# Side-chain replacements in a nanobody against lambda protein D

The target is bacteriophage lambda head decoration protein D, from Vibrionaceae.

Target sequence: MTEVYDYTPDYFIAGDEPLRTGLATVAAGQTFERLTPLMLQKDSGGGEDTSLLVVWDGTPGAAVAMSAKAVEALAADTAVPFYKTGCFRTSFVQWPDGVSDTLKQAAFLGSPISVNDEL

Starting nanobody, numbered sequentially rather than by an antibody scheme: EVKLVESGGGLVQPGGSLRLSCAASGFNVIILEMAWYRQTPGKQRDLVADITIVGYAKYGDSVKGRFTISRDNTKNTVYLQMNSLKPEDTAVYYCTATWRYRDRPPRLYTSWGQGTQVTVSS

Predicted starting complex, target first:
Amino acid sequence: MTEVYDYTPDYFIAGDEPLRTGLATVAAGQTFERLTPLMLQKDSGGGEDTSLLVVWDGTPGAAVAMSAKAVEALAADTAVPFYKTGCFRTSFVQWPDGVSDTLKQAAFLGSPISVNDEL
Amino acid sequence: EVKLVESGGGLVQPGGSLRLSCAASGFNVIILEMAWYRQTPGKQRDLVADITIVGYAKYGDSVKGRFTISRDNTKNTVYLQMNSLKPEDTAVYYCTATWRYRDRPPRLYTSWGQGTQVTVSS
């Protein structure tokens, strides 16, 4: 059995920060493409974070992960790969509609993820 | 929906100062970002400055160092302090807000004010 690796350089990287992955649980019902900003889902009262990831809702500083694969209409809470660190080219990130350049720069404030389009 | 009320425009001499204010109101909304755009007749609206709910701000190149945007989240009000005003700053200034509903699937909306005139002339 032969392992196949993609040796093409990662075109979405914008800098020298290490790109690290992990597994995390995404909430049921989520649909997103690869390289989508993710945030922690709030509990039913809206005040406390849960351990489930959902698509980032535009709230500055709330994005904590970047999706590493696409998912579609998950039937249940599902563990999926995500990037937990790295500097990503802003233009390759799948931002929600209506997000300004300033909101994009604010999305990951305080996390080990950043975005930059200077390369 | 979010409604915006601008104030503070007027006539000022070159080198002078003005402070614009824009108050936002809406039911069951989160206002994620507020901004000022300006428009001269026959031209596109240009971003002057914007500021997020957490205070992260960006400025247009022509106003950096002269204009300061700030935000009071308790009043949902954004301010634009305009110093060292030049004739080329003459424009209609529009307040905008980017916002979402609290209790719906996230979708971002943009609201615009009616604009306030700033005129810089001798």
């Amino acid at each position: 059995m032969t392992e196949v690796y993609d040796y093409t350089p990662d075109y979405f990287i914008a800098g020298d920060e290490p790109l690290r992955t992990g597994l995390a649980t995404v909430a049921a019902g989520q649909t997103f493409e690869r390289l989508t900003p993710l945030m922690l889902q709030k509990d039913s009262g809206g005040g406390e974070d849960t351990s489930l990831l959902v698509v980032w809702d535009g709230t500055p500083g709330a994005a904590v992960a970047m999706s590493a694969k696409a998912v579609e209409a998950l039937a249940a809470d599902t563990a999926v790969p995500f990037y937990k660190t790295g500097c990503f080219r802003t233009s390759f990130v799948q931002w929600p509609d209506g997000v300004s350049d300033t909101l994009k720069q604010a999305a990951f404030l305080g996390s080990p993820i950043s975005v930059n389009d200077e390369l | 929906e979010v409604k915006l009320v601008e104030s503070g425009g007027g006539l000022v001499q070159p080198g002078g100062s003005l402070r614009l204010s824009c108050a936002a109101s809406g039911f069951n909304v989160i206002i994620l970002e507020m901004a000022w755009y300006r428009q001269t007749p026959g031209k596109q609206r240009d971003l002057v400055a914007d500021i997020t709910i957490v205070g992260y701000a960006k400025y247009g190149d022509s106003v950096k160092g002269r204009f300061t945007i700030s935000r009071d989240n308790t009043k949902n009000t954004v301010y634009l302090q305009m110093n060292s005003l030049k004739p080329e700053d003459t424009a209609v200034y529009y307040c905008t807000a980017t916002w979402r509903y609290r209790d719906r699937p996230p979708r971002l909306y943009t609201s615009w004010g009616q604009g306030t005139q700033v005129t810089v002339s001798s």

All structures and binding outcomes here are computed, and none is measured.

## Candidate 1

The binder's V54, in CDR2, rests against target P60. What does V to S at position 54 do?

Prediction: This candidate is expected to be a stronger binder and becomes the working design. S54 keeps the P60 contact, while binder L32 loses target T59. A small polar side chain may suit a partly exposed spot.

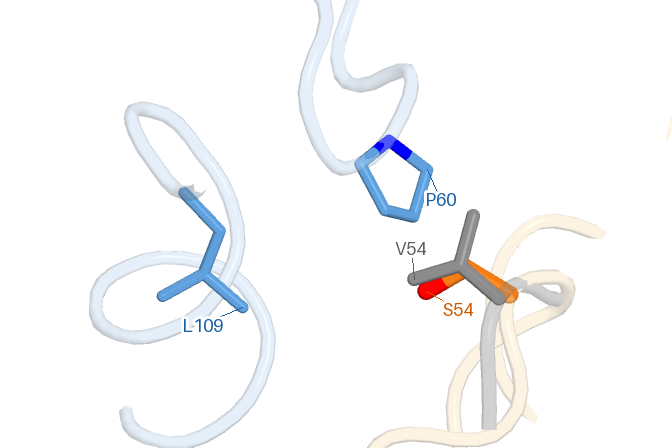
V to S at position 54 near target P60 and L109, with the old side chain gray, the new one orange and target residues blue. Each close-up shows one of several predicted models, with close polar atoms joined by dashes; the text counts only contacts that most of the models share.

## Candidate 2

What follows from T to V at position 52, where the binder's threonine touches target P60 and L103?

Prediction: Predicted binding is weaker, so T52 stays. Valine keeps both contacts and adds target T102 and A106, while binder S54 loses P60. The contacts alone do not explain the decline.

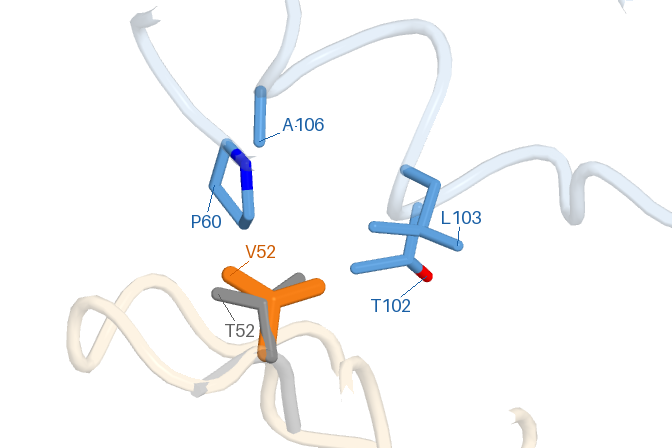
T to V at position 52, with target P60, T102, L103 and A106.

## Candidate 3

Binder L32 touches target G58, binder E33 hydrogen-bonds to target S100 and meets L103, and binder T98 grazes target G98 and L103. How do L to S at position 32, E to V at position 33 and T to H at position 98 fare together?

Prediction: A much weaker binder is expected, and the working design stands. No reliable bound structure emerges. Valine cannot make glutamate's hydrogen bond, but any of the replacements could be responsible.

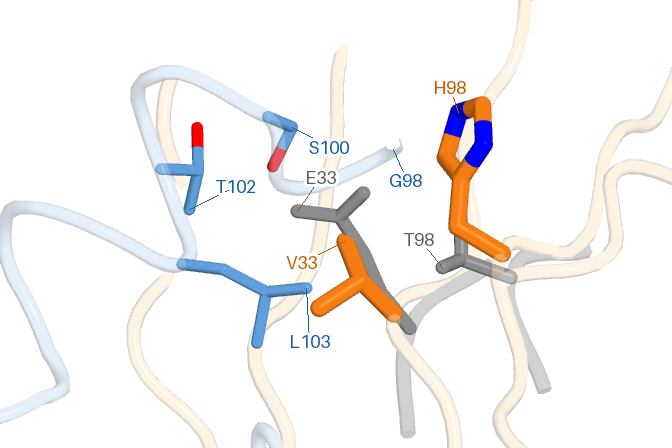
E to V at position 33 and T to H at position 98, overlaid on the earlier pose near target G98, S100 and L103.

## Candidate 4

In CDR3, binder P106 lies against target D57. What happens with P to D at position 106?

Prediction: Predicted binding is far weaker, and proline stays. The complex cannot be modelled with confidence. Aspartate may repel D57, and the loop may also need proline's rigidity.

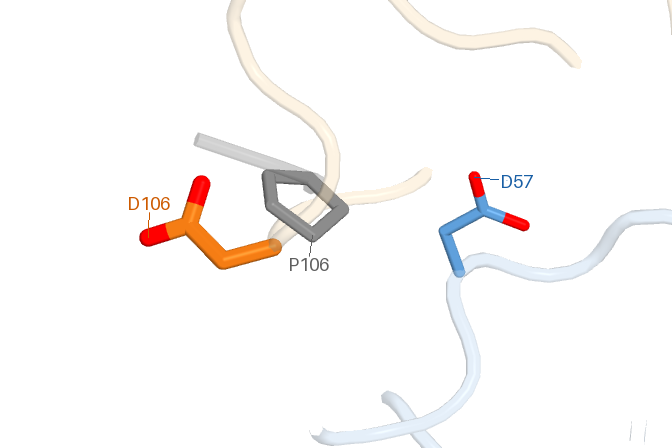
P to D at position 106 beside target D57.

## Candidate 5

Binder Y56 spans target T102, Q105, A106 and L109, while binder K58 and P106 touch target T102 and D57, respectively. What comes of Y to E at position 56, K to Q at position 58 and P to H at position 106?

Prediction: The combination is expected to bind much more weakly and is dropped. Its placement is uncertain. Losing the aromatic ring against the target's helix is a plausible cost, though not separable from the other changes.

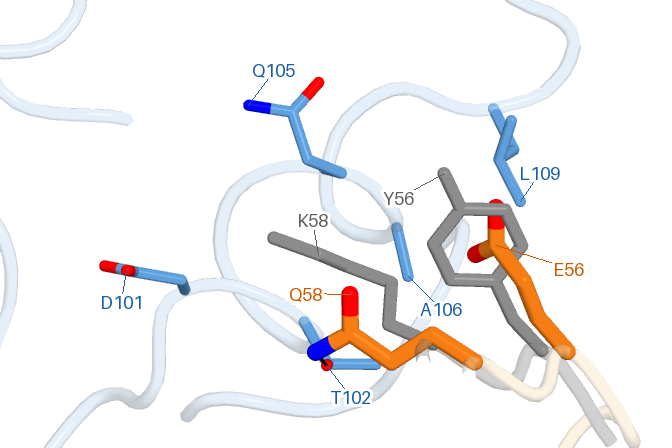
Y to E at position 56 and K to Q at position 58, with target T102, Q105, A106 and L109.

## Candidate 6

Binder L108 sits against target loop residues G98 and V99. What is the effect of L to T at position 108?

Prediction: Predicted binding weakens sharply, so leucine remains. The new contacts are unresolved, but threonine is probably too short and polar to cover this patch.

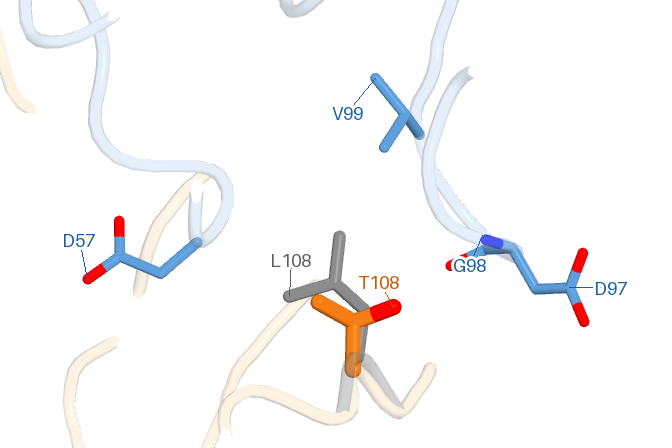
L to T at position 108, overlaid on the earlier pose near target G98 and V99.

## Candidate 7

And L to N at position 108, replacing the same leucine beside target G98 and V99?

Prediction: This too is expected to be a far weaker binder and is set aside, with no dependable structure. Asparagine resembles leucine in shape but is polar, suggesting that hydrophobic character matters here.

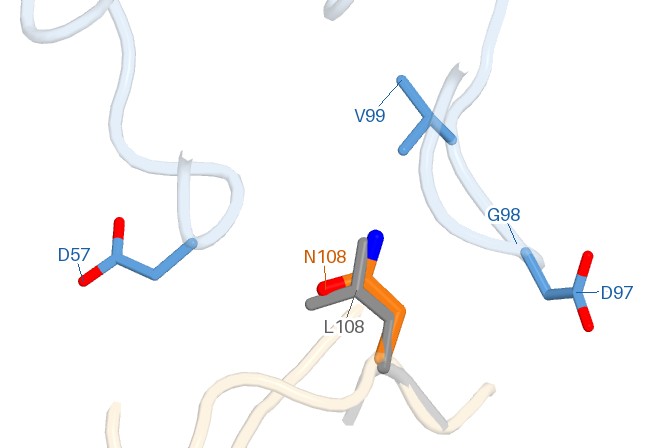
L to N at position 108, overlaid on the earlier pose near target G98 and V99.

## Candidate 8

Binder K58 contacts target T102. How does K to L at position 58 compare?

Prediction: Predicted binding is much weaker, and the working design keeps lysine. With no trustworthy complex, the cause is unclear, although leucine's shape may fit poorly beside the helix.

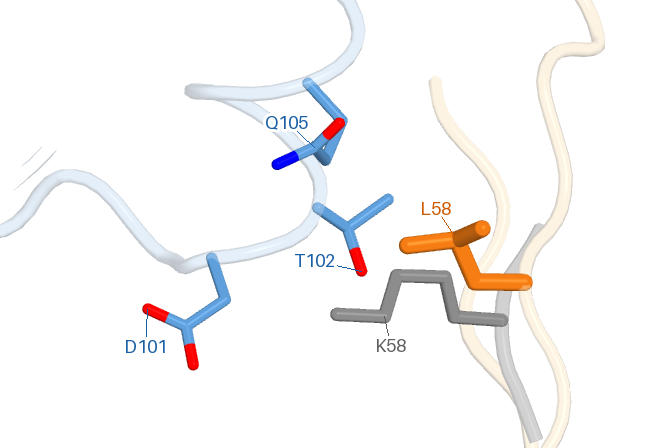
K to L at position 58, with target D101, T102 and Q105.

## Candidate 9

In the binder's CDR2, T52 touches target P60 and L103, I53 touches target P60, and K58 touches target T102. What results from T to V at position 52, I to T at position 53 and K to V at position 58?

Prediction: A stronger binder is expected, and all three replacements enter the working design. V52 adds target T102, T53 only brushes P60, and V58 retains T102. Binder L108 gains a backbone-to-backbone hydrogen bond with target D97, while binder S54 loses P60 and binder R100 loses its hydrogen bond to target T59. Since V52 alone is unfavorable in candidate 2, its neighbors may alter or outweigh its effect.

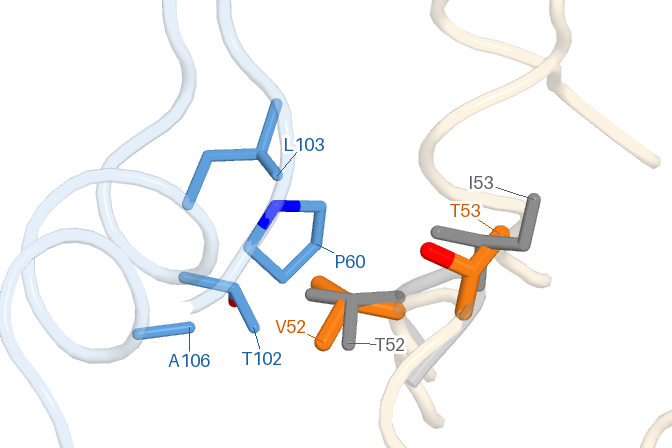
T to V at position 52 and I to T at position 53, with target P60, T102 and L103.

## Candidate 10

What about L to K at position 32, where the binder's CDR1 leucine meets target G58?

Prediction: Predicted binding is far weaker, so L32 is retained. No convincing arrangement is found. Lysine may bring an unpaired charge into a spot better suited to nonpolar packing.

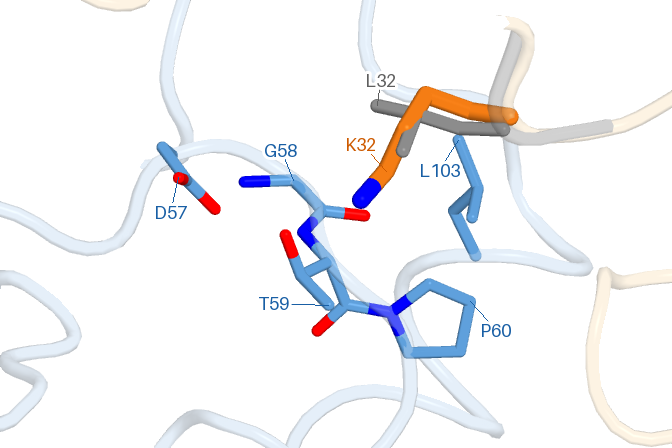
L to K at position 32, overlaid on the earlier pose near target G58, T59 and L103.

## Candidate 11

Binder E33 engages target S100 and L103, binder T53 skims target P60, and binder L108 meets target D97, G98 and V99. What do E to R at position 33, T to E at position 53 and L to I at position 108 produce?

Prediction: This candidate is expected to be a much weaker binder and is not kept. Its contacts cannot be assigned. Charge reversal at position 33 could disrupt the S100 hydrogen bond, but that effect is not isolated.

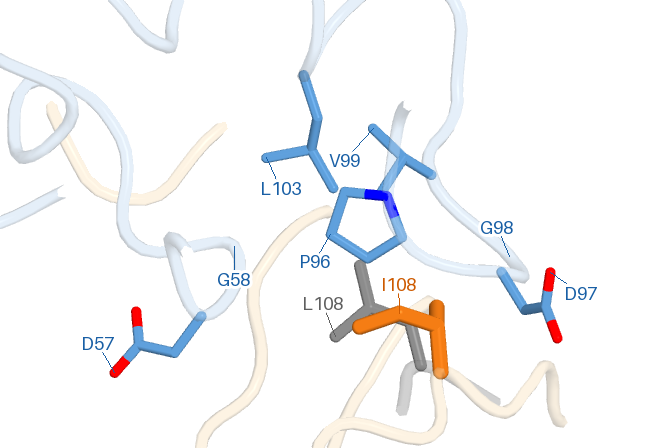
L to I at position 108, overlaid on the earlier pose near target D97, G98 and V99.

## Candidate 12

Binder D50 hydrogen-bonds to target T102, binder S54 grazes target P60, and binder P106 touches target D57. How does the design respond to D to E at position 50, S to T at position 54 and P to T at position 106?

Prediction: Predicted binding weakens greatly, leaving the working design unchanged. The bound geometry is uncertain. A longer acid might misplace the hydrogen bond, or losing proline might loosen CDR3.

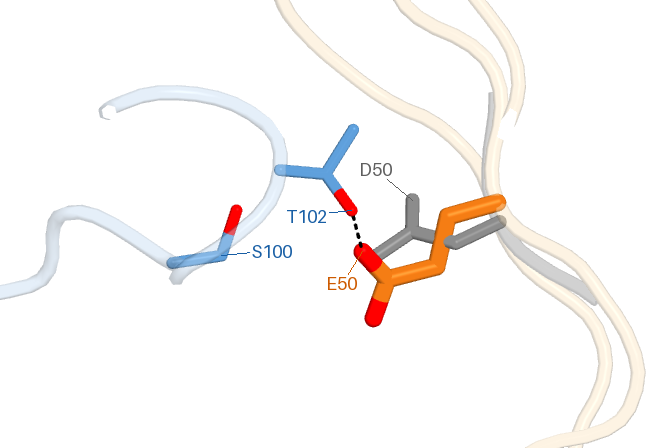
D to E at position 50, with target S100 and T102.

## Candidate 13

Binder T53 makes only glancing contact with target P60. What does T to Q at position 53 bring?

Prediction: A far weaker binder is expected, so threonine stays. There is no reliable complex, and the faint original contact does not explain so large a loss.

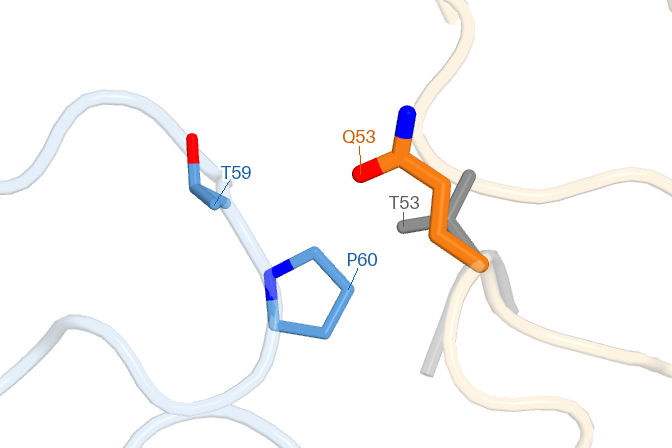
T to Q at position 53, overlaid on the earlier pose near target T59 and P60.

## Candidate 14

Binder T98 now rests on target L103. What happens with T to V at position 98?

Prediction: Predicted binding is stronger, and V98 joins the working design. It keeps the contact with L103, which binder L32 now reaches too. Exchanging a hydroxyl for a methyl probably gives this target leucine a more hydrophobic surround with little change in bulk.

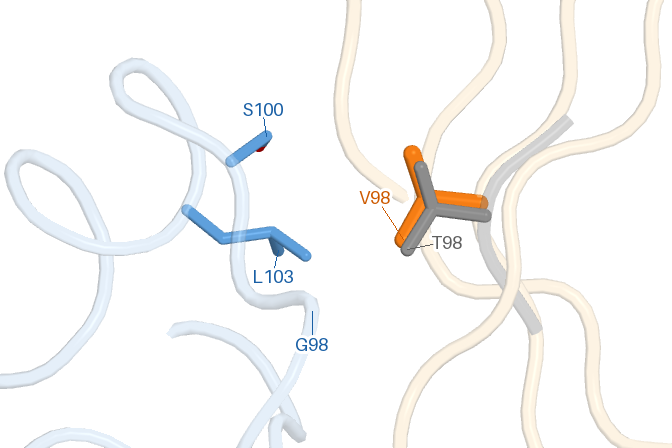
T to V at position 98, with target G98, S100 and L103.

## Candidate 15

Binder R100 lies along target D57, forming a salt bridge and a hydrogen bond to its backbone. What follows from R to G at position 100?

Prediction: The result is expected to be a much weaker binder, and arginine remains. No credible placement emerges. Glycine removes those side-chain interactions and adds flexibility, both likely costs.

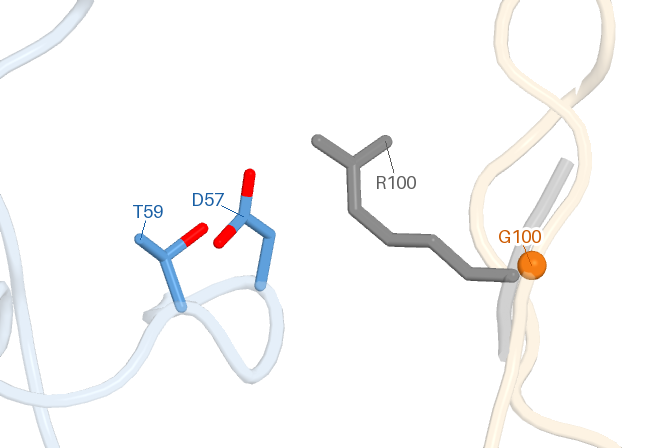
R to G at position 100, overlaid on the earlier pose near target D57 and T59.

## Candidate 16

Binder V58 now only skims target T102. How does V to I at position 58 fare?

Prediction: Predicted binding is essentially unchanged, and valine stays. Isoleucine touches T102 just as lightly, so its extra carbon seems to add little.

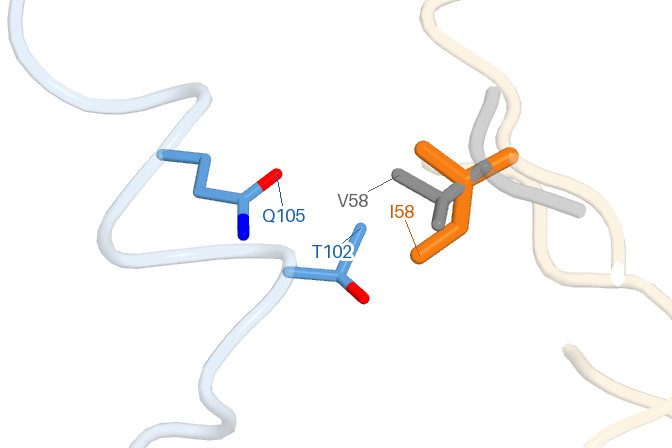
V to I at position 58, with target T102 and Q105.

## What does this target want from a binder?

Candidate 14 is the best design overall, with predicted binding far stronger than the start and a moderately confident modelled interface. It carries V52, T53, S54, V58 and V98.

Final sequence: EVKLVESGGGLVQPGGSLRLSCAASGFNVIILEMAWYRQTPGKQRDLVADIVTSGYAVYGDSVKGRFTISRDNTKNTVYLQMNSLKPEDTAVYYCTAVWRYRDRPPRLYTSWGQGTQVTVSS

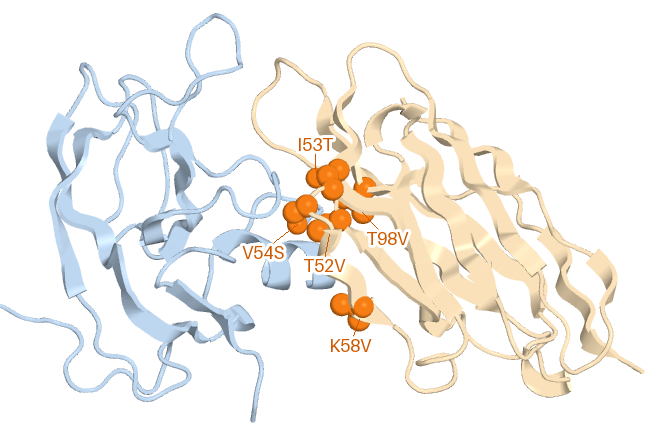
The final complex, with the target pale blue, the binder pale orange and side chains that differ from the start as orange spheres.

The predictions favor nonpolar binder residues around the target's helical L103, here L32, V98 and, with its accompanying replacements, V52. The binder's aromatic Y56 covers target T102, Q105, A106 and L109, while its acidic E33 and D50 hydrogen-bond to target S100 and T102. These three binder residues change only in combinations, so their individual importance is inferred.

Along the target's loops, the predictions favor binder R100 and P106 against target D57, and a hydrophobic L108 against target G98 and V99. Binder R107 also forms a salt bridge with target D97 in the final model. At the margin, serine suits binder position 54, and valine or isoleucine is tolerated at 58.

The binder replacements that the predictions disfavor are lysine at 32, glutamine at 53, leucine at 58, glycine at 100, aspartate at 106 and small polar side chains at 108.